Mutating a minibinder against a tail protein

The target is a tail protein, or possibly one domain of it: MTPEGLKFISKALKPLVNYHFLYYKTDKVEYPYWVGEYLENEYSAETNYQETTFILTGVTRGSYLELEKQKEIIKKALKDKRAILPSGTGIAVYFDYSMPIRVDDIELQKIQINLTIQEWEV

The starting minibinder has 68 residues: NEKEAERLKKILLNYMFEMIDLVKELKKAKKGSKKRKKILKKIRKIKKKYKKTFKKYKKALKKIEASQ

All structures and binding changes described here are a model's predictions for each mutant, and none has been measured.

The first mutant, I20T+Y50M, is predicted to bind much more weakly than the starting design. Originally, the binder's Ile20 in helix 1 rests against target Tyr49 and Gln118, while its Tyr50 in helix 2 meets target Trp120 and Val122 and hydrogen-bonds to the backbone of Gly88. The mutant cannot be placed reliably on the target, and neither mutation can be blamed alone. The starting design remains the template.

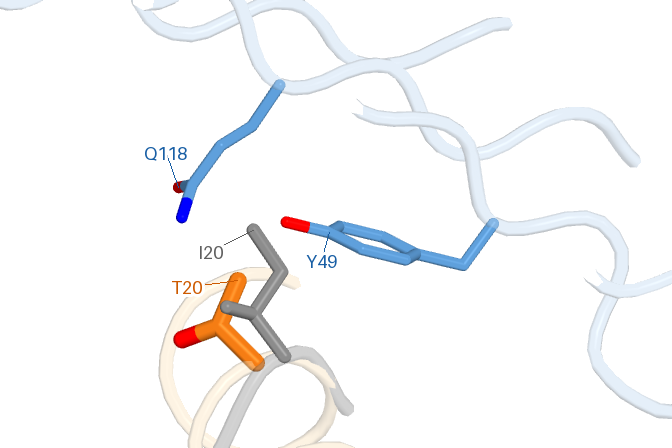
I20T laid onto the starting pose, with the old side chain gray, the new one orange, and target Tyr49 and Gln118 blue. Each close-up shows one of several predicted models, with close polar atoms joined by dashes; a bond that most other predictions lack is treated as absent in the text.

With F17M+I20L, predicted binding is improved. In helix 1, Phe17 lies against target Arg82 and Ala92, whereas methionine only grazes Arg82. Leucine at binder position 20 keeps isoleucine's partners, target Tyr49 and Gln118. Elsewhere, the binder's Met16 now reaches target Arg82 and its Tyr50 reaches target Ile84, so the reshaped hydrophobic face may let the helices settle more snugly. This mutant becomes the template.

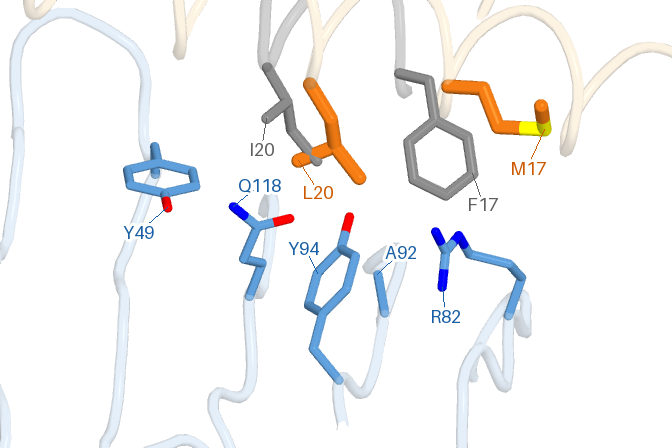
F17M and I20L beside target Tyr49, Arg82, Ala92, Tyr94 and Gln118.

L13W+I43S sharply reduces predicted binding. Leu13 in helix 1 spans the target's strand residues Arg82, Ala83 and Ile84, but tryptophan retains only Arg82. Binder Met16 also loses target Ile91, and binder Tyr50 loses target Ile84, suggesting that the bulky indole pushes its neighbors away. Position 43 in helix 2 only brushes target Thr47, before and after.

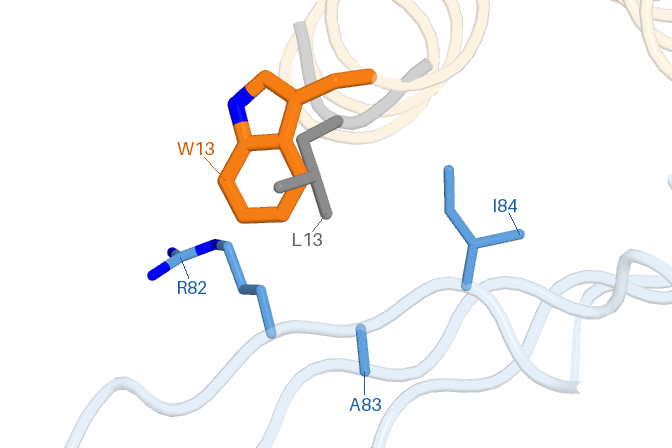
L13W with target Arg82, Ala83 and Ile84.

For L12F+M16H+K47Q, predicted binding is greatly reduced. In the template, binder Leu12 touches target Ile84, binder Met16 sits among target Arg82, Gly90 and Ile91, and binder Lys47 lies against target Trp120. The model finds no dependable arrangement for the mutant complex. A polar histidine in methionine's largely nonpolar setting could be costly, but the three effects cannot be separated.

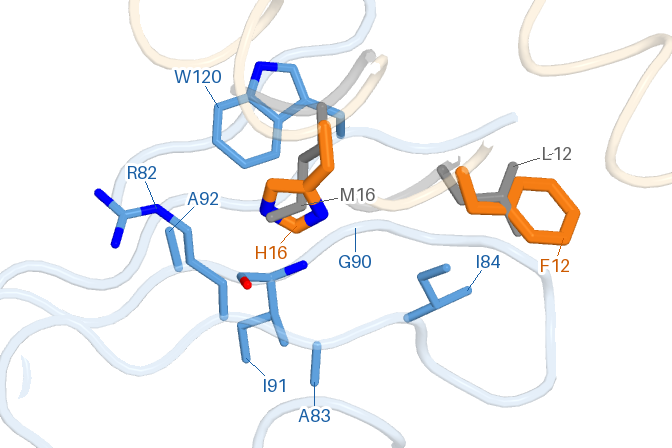
L12F and M16H near target Arg82, Ile84, Gly90, Ile91 and Trp120.

The helix 2 mutant K47R+K51Q is predicted to bind more tightly. Where the binder's Lys47 meets only target Trp120, arginine also reaches Asn48 and Val122. Binder position 51 goes from lying against target Val122 to just skimming it. Arginine's broad, flat guanidinium group plausibly supplies the gain by covering more surface, although it is not tested alone. Both mutations enter the template.

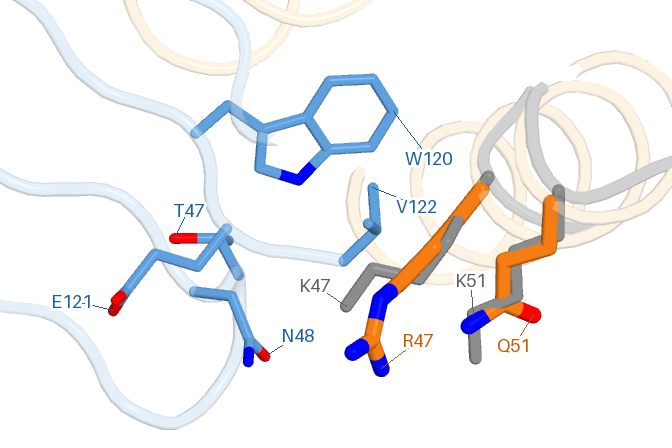
K47R and K51Q with target Thr47, Asn48, Trp120, Glu121 and Val122.

V23M+L40H+Q51V reduces predicted binding. Locally, each change looks useful. Methionine at binder position 23 adds target Thr47 and Trp120 to valine's contact with Tyr49, binder His40 hydrogen-bonds to the target Glu46 that leucine simply touches, and binder Val51 sits closer to target Val122. However, the binder's Arg47 and Tyr50 both lose target Trp120, which its Ile43 picks up, and its Arg36 loses a salt bridge to target Glu46. The new contacts appear to displace more valuable ones.

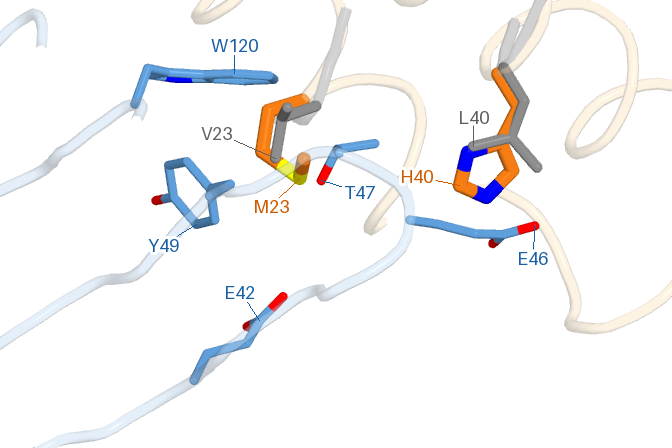
V23M and L40H among target Glu42, Glu46, Thr47, Tyr49 and Trp120.

Y15I+Y50W is predicted to bind far more weakly. Binder position 15 gives up only a faint contact with target Trp120. At binder position 50, tryptophan preserves tyrosine's hydrogen bond to target Gly88 but leaves Trp120 and Val122 for Gly90. The binder's Leu13, Met16 and Arg47 lose target Ala83, Ile91 and Val122, respectively, as though the larger ring unsettles the surrounding interface.

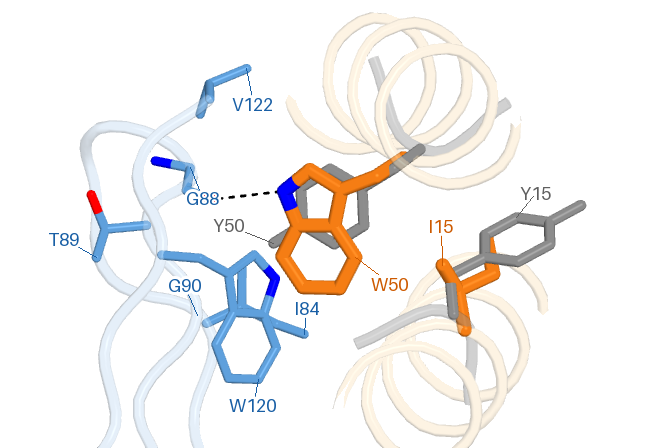
Y15I and Y50W with target Ile84, Gly88, Gly90, Trp120 and Val122.

Predicted binding drops steeply with M19I+F54E. Isoleucine at binder position 19 touches target Trp120, as methionine does. In helix 2, Phe54 covers target Ile84 and the loop residues Ser87 and Gly88, while glutamate keeps only Gly88. Binder Arg47 also loses target Val122, and binder Tyr50 no longer nestles against Gly88. A carboxylate, which prefers water, is probably a poor substitute for a ring over this patch.

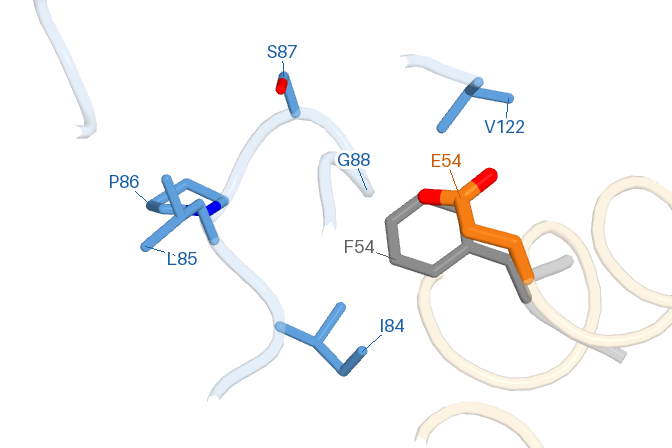
F54E beside target residues Ile84 through Gly88 and Val122.

With K27H+F54I, predicted binding is reduced. The binder's Lys27 forms salt bridges with target Glu42 and Glu51, whereas the shorter, mostly neutral histidine touches and hydrogen-bonds to Glu42 alone. Isoleucine at binder position 54 loses target Ile84 and Ser87, just as glutamate does, hinting that the ring's reach matters as well as its hydrophobicity. A new hydrogen bond from binder Lys58 to the backbone of target Ser87 evidently does not compensate.

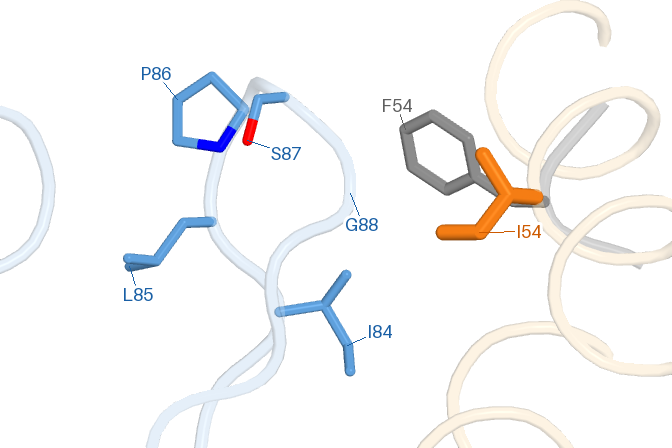
F54I with target Ile84, Leu85, Pro86, Ser87 and Gly88.

M19A+A29V improves predicted binding. Alanine at binder position 19 still touches target Trp120 despite being much smaller than methionine, and position 29, in the binder's loop, makes no lasting contact in either form. Binder Val23 gains target Thr47, while binder Lys27 loses its salt bridge to target Glu42. Less bulk beside the target's tryptophan may allow a closer fit, though the contacts do not clearly explain the gain. The template takes on both mutations.

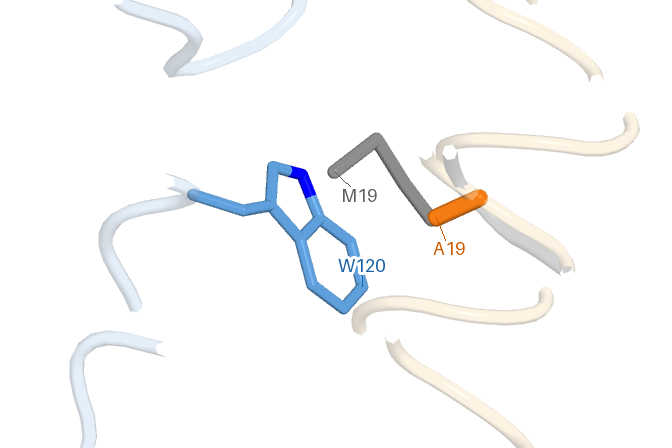
M19A next to target Trp120.

The mutant L13S+R36V+Y50N is predicted to bind more weakly. All three binder side chains get shorter. Ser13 only grazes target Ile84, where leucine covers Arg82 through Ile84. Val36 cannot make arginine's salt bridge to target Glu46. Asn50 keeps target Trp120 but loses Ile84, Val122 and the hydrogen bond to Gly88. Together these losses probably outweigh new contacts made by the binder's Ile43 and Ile46.

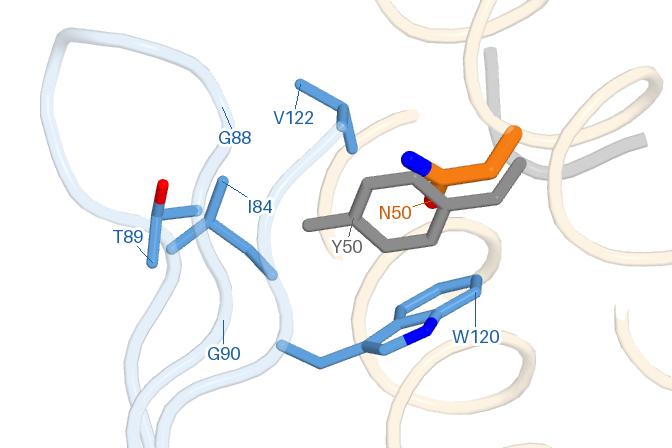
Y50N near target Ile84, Gly88, Gly90, Trp120 and Val122.

L13F+A19H greatly reduces predicted binding. Phenylalanine at binder position 13 keeps leucine's partners, and histidine at 19 adds target Tyr49 to Trp120. Yet the binder's Met16 and Val23 lose target Ile91 and Thr47, respectively, and its Arg47 loses a hydrogen bond to target Asn48. Two larger side chains on helix 1 may shift the binder's seating, even though each finds something to touch.

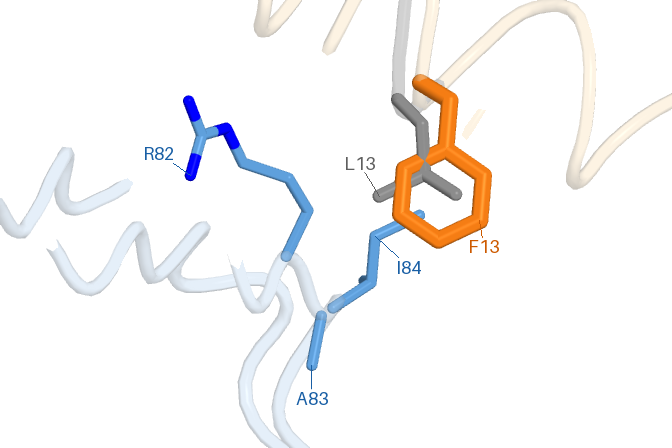
L13F alongside target Arg82, Ala83 and Ile84.

For M16L+V23I+Y50T, predicted binding is improved. Leucine at binder position 16 keeps target Gly90 and Trp120 but drops Arg82 and Ile91. Isoleucine at 23 retains valine's partners, target Thr47 and Tyr49. Threonine at 50 holds target Trp120 and Val122 while giving up Ile84 and the Gly88 hydrogen bond, so that bond is dispensable here. The contacts alone do not account for the improvement, though compact, branched side chains may fit together better. All three mutations pass into the template.

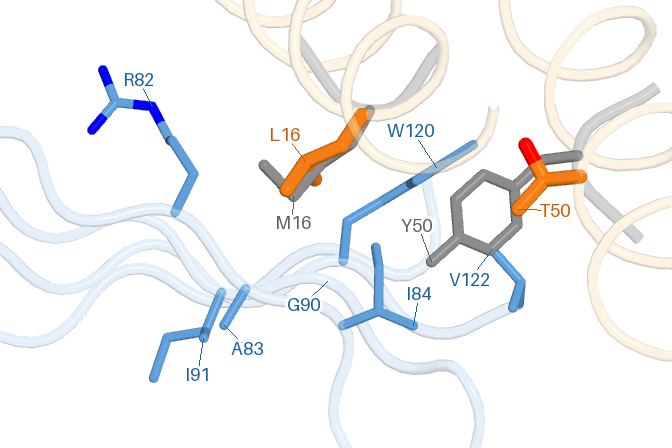
M16L and Y50T among target Arg82, Ile84, Gly90, Ile91, Trp120 and Val122.

Weaker binding is predicted for L40Q+R47F+F54Y. Two of these helix 2 mutations add hydrogen bonds: Gln40 to target Glu46, and Tyr54 to the backbone of target Pro86 and Gly88. Phenylalanine at binder position 47 stays against target Trp120 and Val122 but cannot make arginine's hydrogen bonds to Asn48 and the Glu121 backbone. Losing those polar anchors is a likely cause, though the change at binder position 40 may contribute.

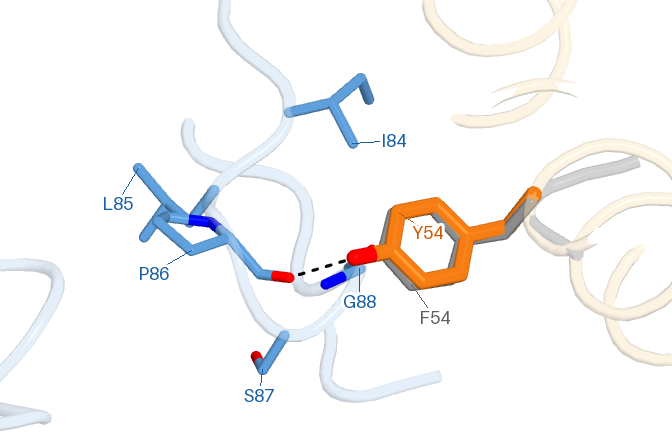
F54Y with target Ile84, Leu85, Pro86, Ser87 and Gly88.

L12E+L20P is predicted to bind much more weakly. The template's Leu12 covers target Ile84, and its Leu20 meets target Tyr49 and Gln118. No trustworthy complex emerges for the mutant, so any explanation rests on general chemistry. Glutamate puts a charge against a hydrophobic side chain, and proline, lacking a backbone amide hydrogen, is liable to kink helix 1.

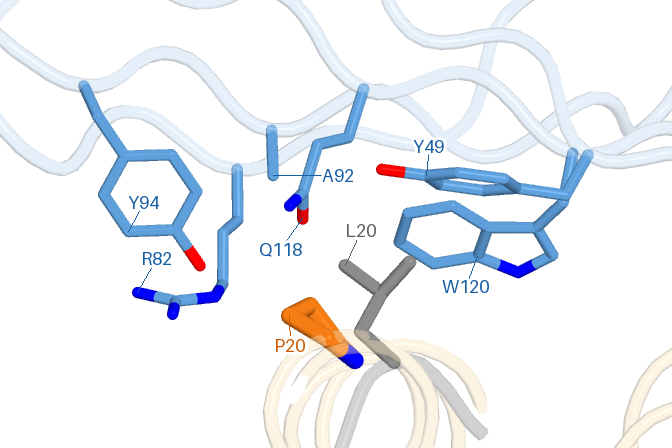
L20P near target Tyr49, Arg82, Ala92, Tyr94, Gln118 and Trp120.

L13I+F54Y leaves predicted binding essentially unchanged. Isoleucine at binder position 13 covers target Arg82, Ala83 and Ile84 just as leucine does. Tyrosine at 54 keeps phenylalanine's contacts and again hydrogen-bonds to the backbone of target Pro86 and Gly88. Both swaps seem tolerated, and the new bonds may merely repay the cost of taking those groups out of water. The template stays as it is.

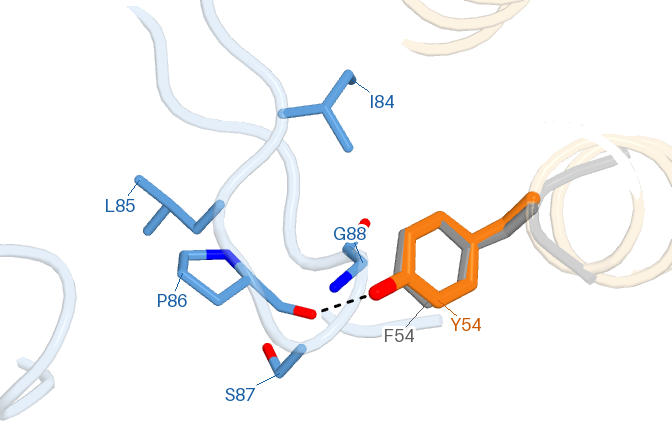
F54Y beside the target stretch from Ile84 to Gly88.

With L13M+L16Y, predicted binding is reduced. Methionine at binder position 13 keeps the same strand contacts as leucine. Tyrosine at 16 retains target Gly90 and Trp120, adding Ile84 and a hydrogen bond to the Gly88 backbone, and binder Lys27 regains its salt bridge to target Glu42. These contacts do not explain the decline, although crowding by the ring or methionine's flexibility could play a part.

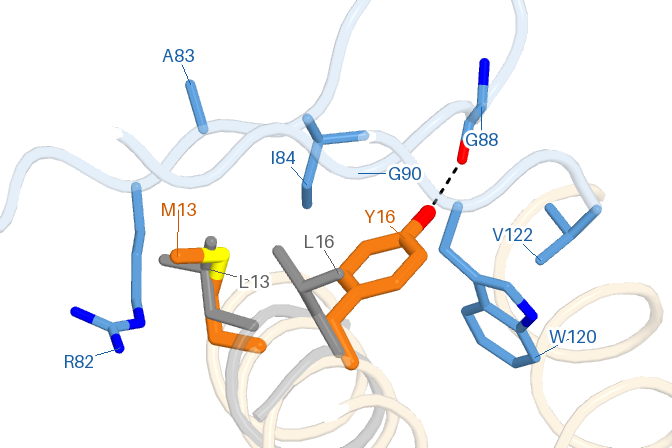
L13M and L16Y with target Arg82, Ala83, Ile84, Gly88, Gly90 and Trp120.

The best design is the template carrying M16L+F17M+M19A+I20L+V23I+A29V+K47R+Y50T+K51Q. Its interface is modelled with confidence, and it is predicted to bind far more tightly than the starting minibinder.

Its sequence is: NEKEAERLKKILLNYLMEALDLIKELKKVKKGSKKRKKILKKIRKIRKKTQKTFKKYKKALKKIEASQ

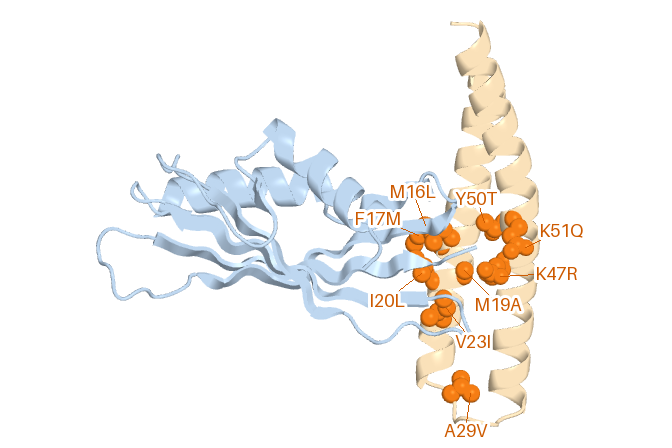
The final complex, with the target pale blue, the binder pale orange, and side chains that differ from the start as orange spheres.

Against this target, the predictions favor a helix 1 face of modestly sized hydrophobic side chains. Binder Leu12, leucine or isoleucine at 13, and Met17 cover the target strand from Arg82 to Ile84. Binder Leu20 and Ile23 meet target Tyr49 and its neighbors. Target Trp120 is the hub, surrounded by the binder's compact Leu16, Ala19 and Thr50, together with Arg47.

On helix 2, the predictions favor arginine at 47, which combines packing with hydrogen bonds, and phenylalanine or tyrosine at 54 over target Ile84, Ser87 and Gly88. Positive charges at binder positions 27 and 36 pair with target Glu51 and Glu46, respectively, and binder Leu40 also rests against that glutamate at 46.

Mutants fare worse in the predictions when they carry aromatic rings at binder positions 13, 16 or 19, tryptophan at 50, glutamate at 12 or 54, or threonine or proline at 20. Because every mutant combines changes, these preferences for single positions are inferences. Overall, the predictions seem to reward a good fit across the whole face more than an extra contact or hydrogen bond at any one spot.